A binder that docks against β-strands has to satisfy exposed backbone groups while covering side chains that range from oily to charged. The site on this target, a virion structural protein, posed that problem: phenylalanines lay among polar, acidic and basic residues on a surface built mostly from strands. The binder was a 123-residue nanobody (VHH).

Target sequence: MTFSVSKYKEKAPQIEAVEFRDMADAGLLANFAKAESFNAHVPNGELTLFLTASRFITLSVSDVLIKNGEEVSVMKGEDFYKQYEPA

Starting nanobody: EVQLVESGGGVVQPGRSLRLSCAASGFTISSYAMHWVRQAPGKGLEWIGNIRSGGIKLYNPSLKSLVTISRDDSTNTLYLQMNSLRAEDTAIYYCARNDSYIKVVLVEDMEYWGKGTLVTVSS

Backbone model:
Amino acid sequence: MTFSVSKYKEKAPQIEAVEFRDMADAGLLANFAKAESFNAHVPNGELTLFLTASRFITLSVSDVLIKNGEEVSVMKGEDFYKQYEPA
Amino acid sequence: EVQLVESGGGVVQPGRSLRLSCAASGFTISSYAMHWVRQAPGKGLEWIGNIRSGGIKLYNPSLKSLVTISRDDSTNTLYLQMNSLRAEDTAIYYCARNDSYIKVVLVEDMEYWGKGTLVTVSS
């Protein structure tokens, strides 16, 4: 039986993300977030995703919707692309 | 000091209407997102809707046809109009405040709440 020490490195964390670019994608964004429903306010370019009776997210055009495991969040697009790169 | 005081609750018959008030002090309500939230006996918090700076309103889709939120900036007062009340609308009704720029809203995390006003819908 040989004792040995091996080197490992931690796997890089990965997230899934989609940018809100077009109100036509509202249903796709809702499905991505597993939202129960959504409200589109076209004049303001705002999309609200209703996740539960007590939790909702409002996106403006160019915001990025982020899913990290079960957690859903939002960042402004310009901030997102400074911090993240395609895998 | 920030204070929110709800009023207008009571016992009402099914099918009737009721208007709740939330008197705000220590801040200007038109500068924030103002919310109505309710909690039925033994249930979790349910978000009813809000009115943000600029007068933009948003409602819980399941309640949209039954409720109207409005604001009187001259009296610094938030209102909830409820119509066609049902027994399942029995709850404690709260007003709450968060910053208008917050995009991810989890209702229990709002920093400022009123004490609540009880609405009982009973025949």
């Amino acid at each position: 039986m040989t004792f040995s020490v091996s080197k490992y490195k931690e796997k890089a964390p990965q997230i899934e993300a989609v940018e809100f670019r077009d109100m036509a994608d509202a249903g796709l964004l809702a499905n991505f977030a597993k939202a129960e429903s959504f409200n589109a306010h076209v004049p303001n370019g705002e999309l609200t995703l209703f996740l539960t009776a007590s939790r909702f997210i409002t996106l403006s055009v160019s915001d990025v919707l982020i899913k990290n495991g079960e957690e859903v969040s939002v960042m402004k697009g310009e901030d997102f692309y400074k911090q993240y790169e395609p895998a | 000091e920030v204070q929110l005081v709800e009023s207008g609750g009571g016992v009402v018959q099914p099918g009737r209407s009721l208007r709740l008030s939330c008197a705000a002090s220590g801040f200007t309500i038109s500068s924030y997102a103002m919310h109505w939230v309710r909690q039925a006996p033994g249930k979790g918090l349910e978000w009813i809707g809000n009115i943000r700076s600029g007068g933009i309103k948003l409602y819980n889709p399941s309640l949209k046809s039954l409720v109207t939120i409005s604001r009187d900036d001259s009296t610094n007062t938030l209102y909830l109009q409820m119509n066609s009340l049902r027994a399942e609308d029995t709850a404690i009704y709260y007003c709450a405040r968060n910053d208008s720029y917050i995009k991810v809203v989890l209702v229990e995390d709002m920093e400022y709440w009123g004490k609540g006003t009880l609405v009982t819908v009973s025949s």

All structures and outcomes here were computed rather than measured, and real binding may differ. Numbering runs sequentially along each chain and follows no antibody scheme.

In the starting model, the binder's CDR3 residues Lys103, Val105 and Val107 made backbone hydrogen bonds with target Thr58, Phe56 and Ser54, respectively. CDR2 supplied Arg52 and Leu58, while framework residues Trp47 and Pro61 lay against target Phe50. Each variant was built on and compared with the reference, the best design up to that point, initially the starting nanobody.

## Variant 1: p.Leu58His

Binder Leu58 in CDR2, which rested against target Asn39, Thr48, Phe50 and Phe56, became histidine. The prediction flagged a large possible loss of affinity. No reliable binding pose emerged, so new contacts could not be assigned. A polar imidazole was probably a poor substitute for an aliphatic side chain beside the phenylalanines.

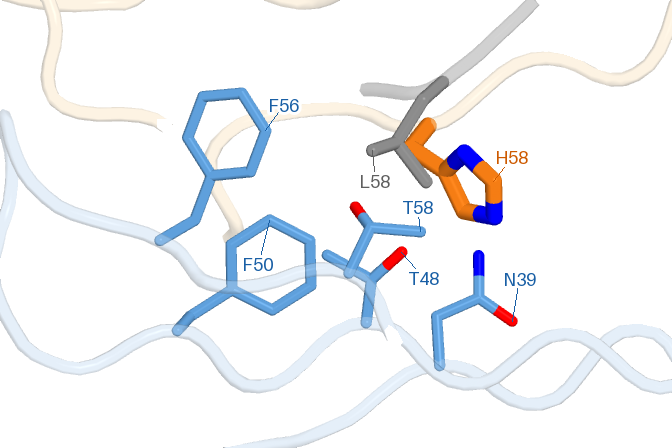
Binder p.Leu58His, with the old side chain in gray, the new one in orange and target Asn39, Thr48, Phe50, Phe56 and Thr58 in blue. Here and below, any dashes link polar atoms that lie close in one sampled model; the text follows the consensus of the predictions, so the two can differ.

## Variant 2: p.Val105Pro

Binder Val105 in CDR3 met target Phe56 through both packing and a backbone hydrogen bond. Swapping in proline was predicted to leave a much weaker binder. The complex could not be modelled with confidence. Proline lacks an amide hydrogen and restricts the backbone, either of which could have disrupted pairing with the target strand.

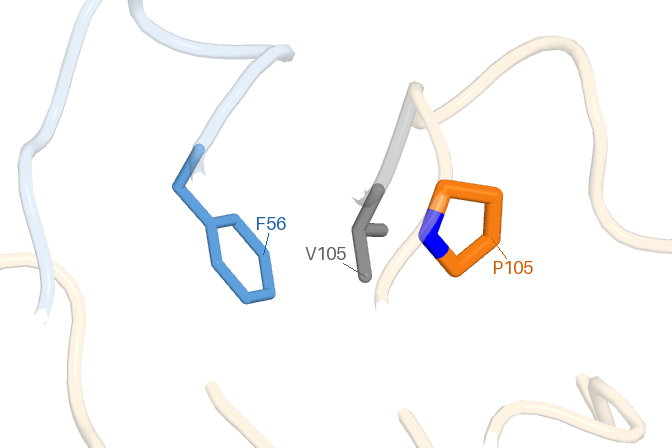
Binder p.Val105Pro, laid onto the reference pose beside target Phe56.

## Variant 3: p.Leu58Asn and p.Tyr59Phe

In the binder's CDR2, asparagine replaced Leu58 on the target's aromatic patch, and phenylalanine replaced Tyr59, which only grazed target Phe50. Following these substitutions, predicted binding was reduced. The nanobody's placement became uncertain. Loss of the leucine's nonpolar surface was a plausible cause, although the missing tyrosine hydroxyl could also have mattered.

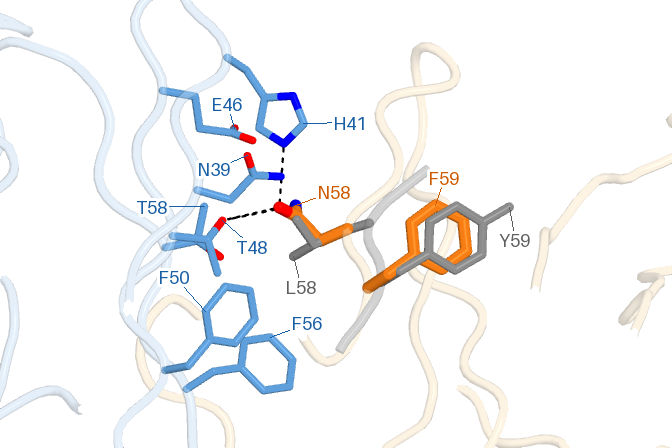
Binder p.Leu58Asn and p.Tyr59Phe, with target residues including Asn39, Thr48, Phe50 and Phe56.

## Variant 4: p.Leu58Trp and p.Val107Ser

Binder Leu58, beside the target phenylalanines, became tryptophan, while Val107, which lay against target Ser54 and bonded to its backbone, became serine. The pair was flagged for a large predicted drop in affinity. No dependable pose remained. The indole may have been too bulky, or serine too small to pack as valine had, but the effects could not be separated.

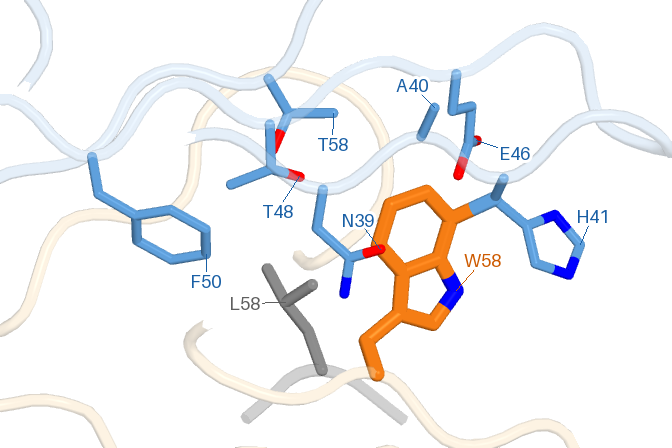
Binder p.Leu58Trp among target residues including Asn39, His41, Thr48 and Phe50.

## Variant 5: p.Arg52Ser

Binder Arg52 in CDR2 formed a salt bridge with target Glu46. Putting serine there was expected to weaken binding greatly. The model no longer settled on a convincing complex. Serine has neither the charge nor the reach of arginine, so this single substitution suggested that the ion pair helped anchor CDR2.

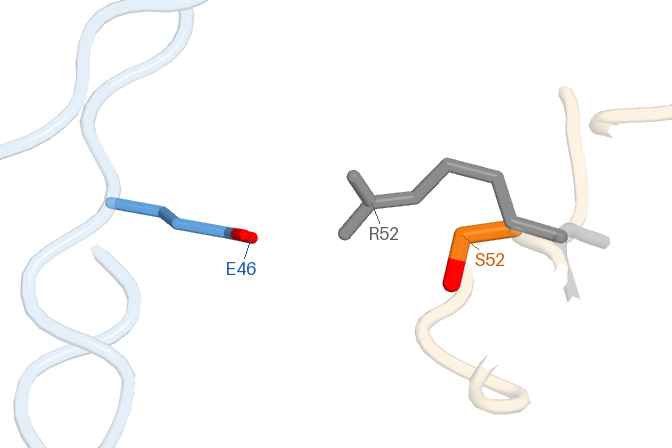
Binder p.Arg52Ser, shown with target Glu46.

## Variant 6: p.Arg52His and p.Ile56Val

Histidine replaced binder Arg52, the partner of target Glu46, and valine replaced binder Ile56, a CDR2 residue that brushed target Asn44. After these changes, computed binding fell sharply. The pose was too uncertain to interpret. Histidine, shorter and mostly uncharged at neutral pH, probably could not sustain the salt bridge, and trimming the isoleucine may have added to the cost.

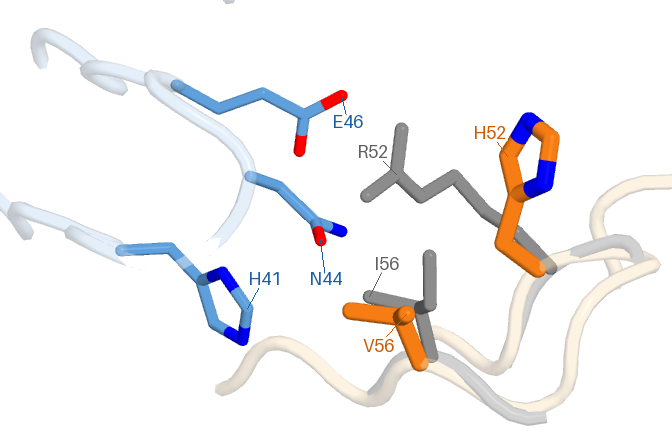
Binder p.Arg52His and p.Ile56Val, laid onto the reference pose with target His41, Asn44 and Glu46.

## Variant 7: p.Ser53Glu and p.Ser100Pro

Binder Ser53 in CDR2 became glutamate and Ser100 in CDR3 became proline; neither serine had a consistent target contact. The prediction flagged a possible gain in affinity. The new residues also lacked steady contacts, so the interface did not explain the result. Proline may have stiffened CDR3 in a useful shape, but neither substitution was tested alone. Both were carried forward in the new reference.

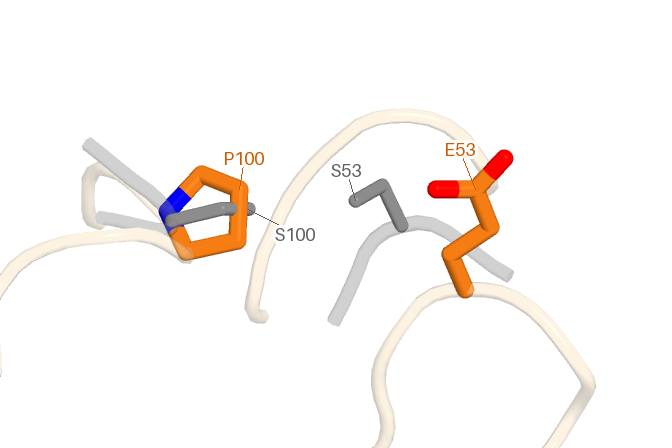
Binder p.Ser53Glu and p.Ser100Pro, with no target residue near enough to be drawn.

## Variant 8: p.Leu106Asp

Binder Leu106 in CDR3 leaned on target Arg55. Swapping in aspartate was predicted to make a stronger binder. Asp106 still lay against that arginine, and a carboxylate plausibly suited its positive charge better than a hydrocarbon did, although no salt bridge was identified. The substitution joined the reference.

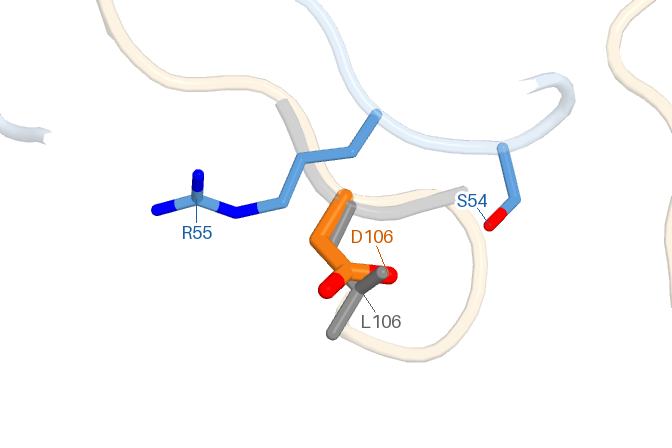
Binder p.Leu106Asp beside target Ser54 and Arg55.

## Variant 9: p.His35Met and p.Val107Thr

Binder His35 in CDR1, in marginal contact with target Phe56, became methionine, and Val107, against target Ser54, became threonine. This variant was flagged for a large predicted loss of affinity. Met35 packed against target Phe56, Thr107 preserved the valine's contacts, and binder Trp47 gained packing with target Ala53 and Ser54. These contacts did not account for the loss, and they showed that a more extensive interface need not be favored.

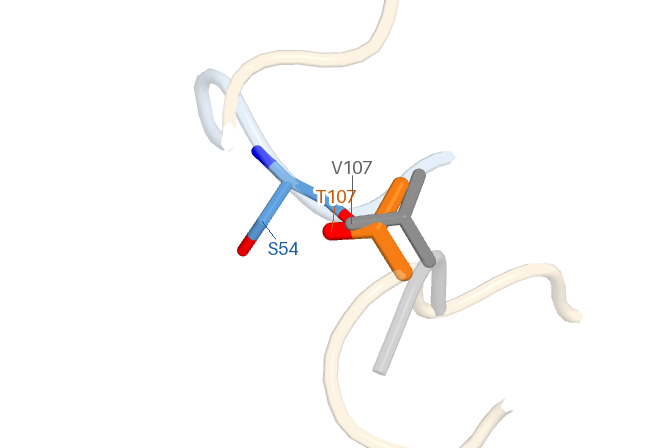
Binder p.Val107Thr next to target Ser54.

## Variant 10: p.Arg52His and p.Leu58Ile

Binder Arg52, paired with target Glu46, became histidine, and Leu58, on the aromatic patch, became isoleucine. Following the two substitutions, modelled binding was reduced. His52 had no stable partner, and Ile58 kept target Thr48 and Phe50 but lost Asn39 and Phe56. Elsewhere, binder Ile56 and Val104 gained packing with target Asn44 and Ser73, respectively, while binder Asp106 lost its packing with target Arg55. The broken salt bridge and the poorer fit of a β-branched isomer may both have contributed.

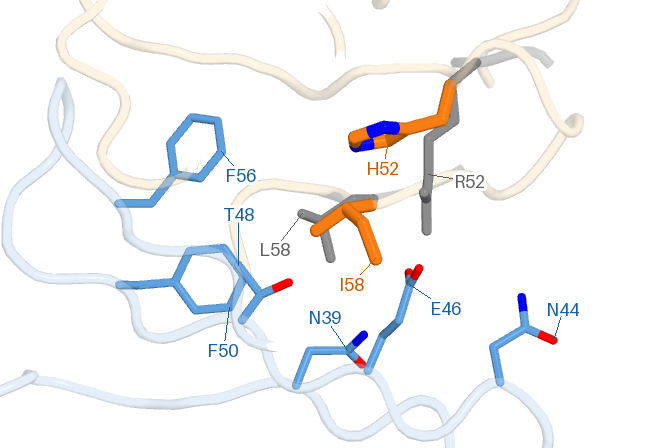
Binder p.Leu58Ile and p.Arg52His, with target residues including Asn39, Glu46, Thr48, Phe50 and Phe56.

## Variant 11: p.Leu58Phe and p.Val105Ile

Binder Leu58 and Val105, which both touched target Phe56, became phenylalanine and isoleucine. The prediction flagged a steep possible fall in affinity. Ile105 kept the valine's contacts. Binder Phe58 lost target Phe50 and Phe56, lying instead against Asn39, Ala40, His41, Glu46, Leu47 and Thr48. Binder His35 and Ile56 gained packing with target Phe56 and Asn44, respectively, and binder Tyr59 gained a backbone hydrogen bond to target Asn39. The larger ring apparently could not occupy the leucine's place, and the added contacts did not compensate.

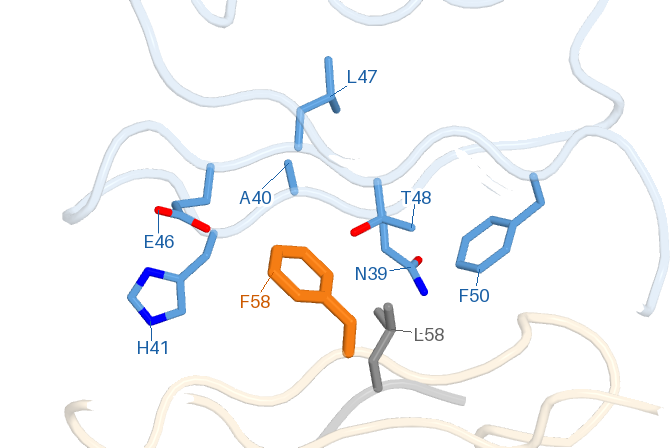
Binder p.Leu58Phe among target residues including Asn39, His41, Glu46, Thr48 and Phe50.

## Variant 12: p.Leu58Tyr and p.Asp106Thr

Binder Leu58 covered the target phenylalanines, and binder Asp106 adjoined target Arg55. Introducing tyrosine and threonine, respectively, was expected to leave a far weaker binder. No trustworthy pose was obtained. Another bulky ring at position 58 and the loss of negative charge beside the arginine were both reasonable suspects.

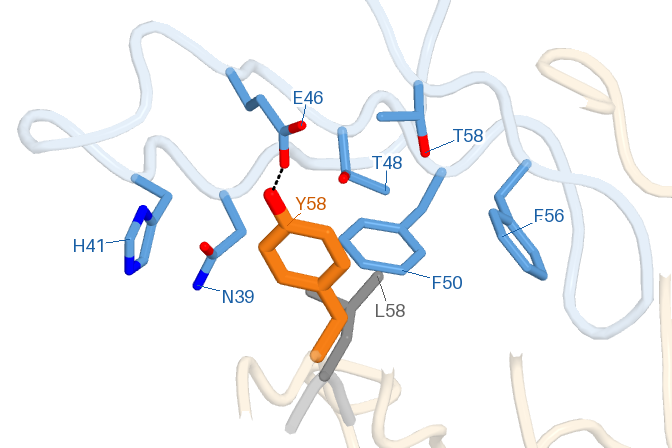
Binder p.Leu58Tyr, with target residues including Asn39, Thr48, Phe50 and Phe56.

## Variant 13: p.Ile56Gly and p.Val105Met

Binder Ile56, which lightly touched target His41 and Asn44, became glycine, and Val105, paired with target Phe56, became methionine. Afterwards, predicted binding was greatly reduced. Gly56 made no persistent contact, Met105 retained the packing and backbone bond, and binder Lys103 lost its hydrogen bond to target Ser60. Glycine may have loosened CDR2, although this variant alone could not assign the cause.

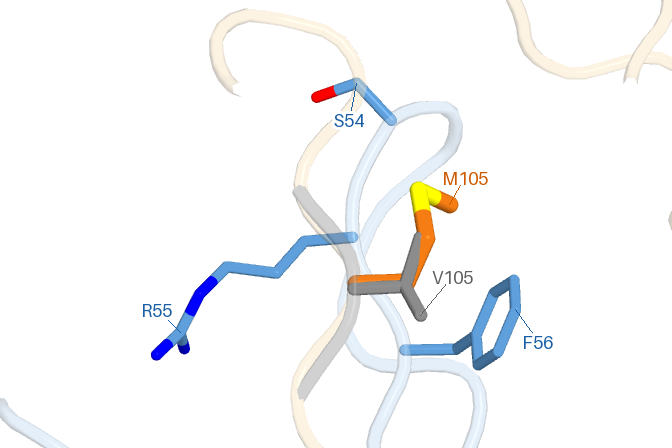
Binder p.Val105Met beside target Ser54, Arg55 and Phe56.

## Variant 14: p.Asp106Leu and p.Val107His

Binder Asp106, against target Arg55, reverted to leucine, and Val107, against target Ser54, became histidine. The pair was flagged for a large computed loss of affinity. The binding geometry was left unresolved. The reversion undid the favorable substitution of variant 8, and histidine may also have fitted poorly against the target loop.

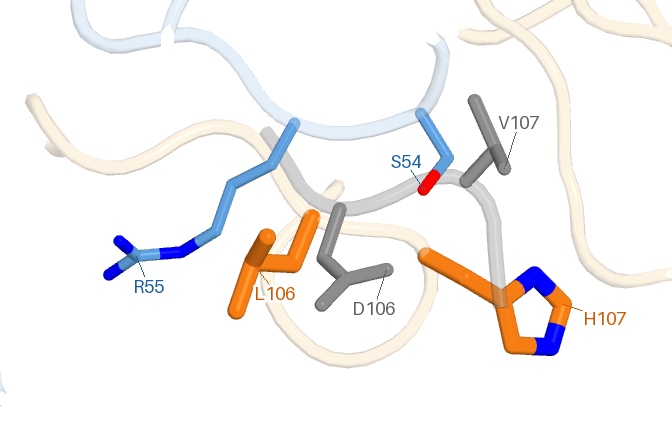
Binder p.Asp106Leu and p.Val107His with target Ser54 and Arg55.

## Variant 15: p.Val105Met

Binder Val105, packed and hydrogen-bonded to target Phe56, was changed alone. Swapping in methionine was predicted to leave about as good a binder, and the reference kept valine. Both interactions persisted, suggesting room for a longer nonpolar side chain. The loss in variant 13 therefore probably came from p.Ile56Gly, by itself or in combination with the methionine.

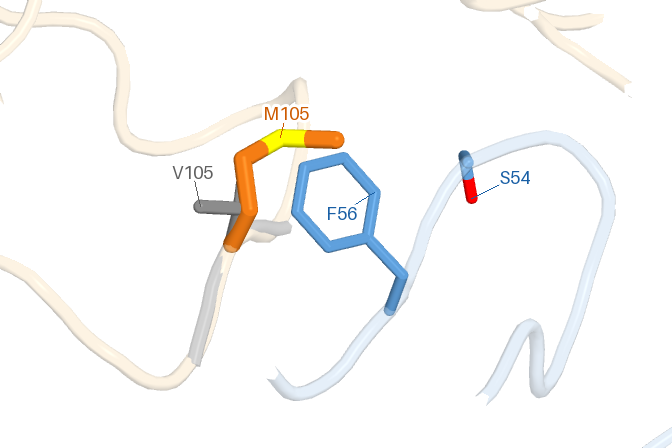
Binder p.Val105Met with target Ser54 and Phe56.

## Variant 16: p.Asp106Gly and p.Val107Glu

Binder Asp106 and Val107, which met target Arg55 and Ser54, became glycine and glutamate. Following these substitutions, modelled binding dropped steeply. Gly106 only skimmed those target residues, while Glu107 scarcely reached Ser54 and lacked the backbone hydrogen bond. This end of CDR3 appeared to have loosened, and a negative charge one position along did not rescue it.

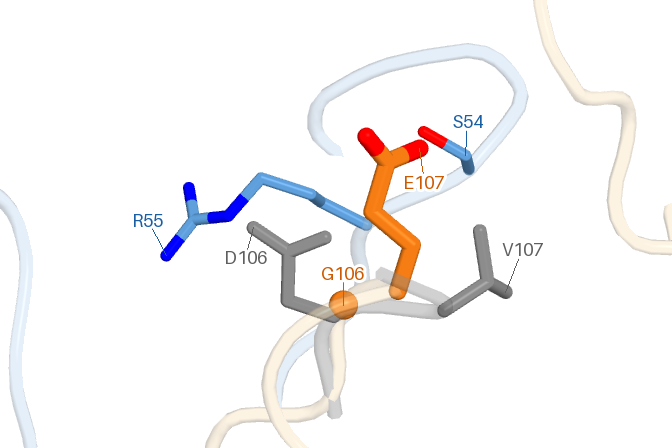
Binder p.Asp106Gly and p.Val107Glu with target Ser54 and Arg55.

## Variant 17: p.Val104Glu and p.Met110Phe

In the binder's CDR3, Val104, which rested on target Ile57, became glutamate, and Met110, which had no regular target contact, became phenylalanine. The prediction flagged a possible affinity gain. Glu104 kept target Ile57, extended to Ser73 and Val74, and hydrogen-bonded to the Val74 backbone, whereas Phe110 made no lasting contact. The glutamate's reach and ability to accept a hydrogen bond offered a likely explanation, though an indirect effect of Phe110 remained possible. Both entered the reference.

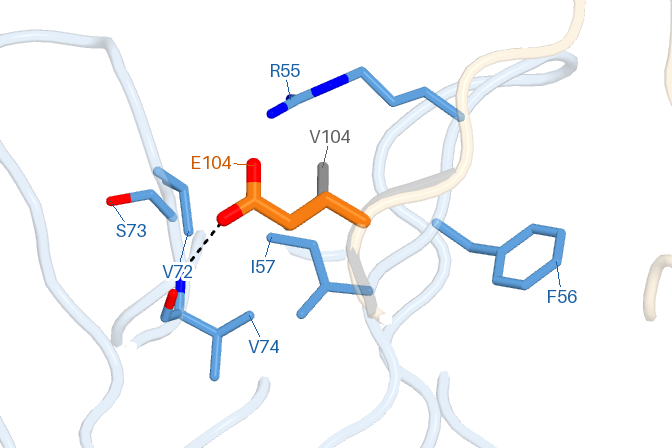
Binder p.Val104Glu, with target residues including Ile57, Ser73 and Val74.

## What the predictions favored

The best design was variant 17, which carried p.Ser53Glu, p.Ser100Pro, p.Val104Glu, p.Leu106Asp and p.Met110Phe. Its interface was modelled with confidence, and it was predicted to bind far better than the starting nanobody.

Final nanobody: EVQLVESGGGVVQPGRSLRLSCAASGFTISSYAMHWVRQAPGKGLEWIGNIREGGIKLYNPSLKSLVTISRDDSTNTLYLQMNSLRAEDTAIYYCARNDPYIKEVDVEDFEYWGKGTLVTVSS

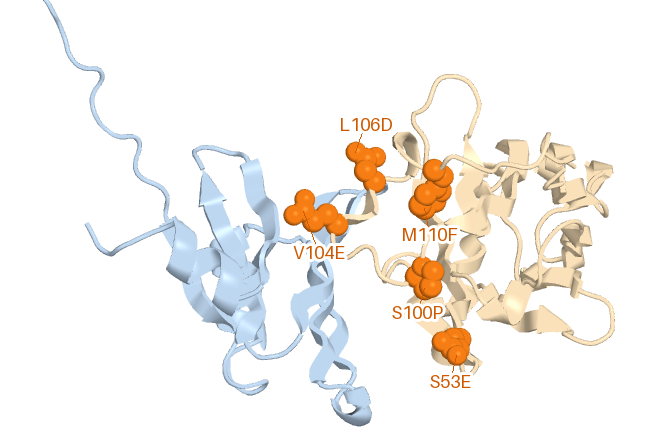
The final complex, with the target in pale blue, the binder in pale orange and the side chains that differ from the start as orange spheres.

The predictions favored a CDR3 whose backbone paired with the target at binder positions 103, 105 and 107. Lys103, never varied, also formed a salt bridge with target Asp63 and a hydrogen bond with Ser60. Position 105 accepted valine or methionine, and position 107 did best as valine, though it was never changed alone. Between them, the favored design had acidic side chains: aspartate at 106 beside target Arg55 and, less certainly, glutamate at 104 reaching the target Val74 backbone. Binder Glu53, Pro100 and Phe110 came with predicted gains but had no clear interface role.

In CDR2, the predictions favored a long, positive arginine at 52 for target Glu46 and an aliphatic leucine at 58 for target Phe50 and Phe56, with framework Trp47 and Pro61 alongside. They argued against removing that positive charge, against polar, aromatic or β-branched replacements for Leu58, and against proline at 105. Glycine at binder positions 56 and 106 also looked best avoided, although that evidence, like most of the evidence at 58, came from paired substitutions.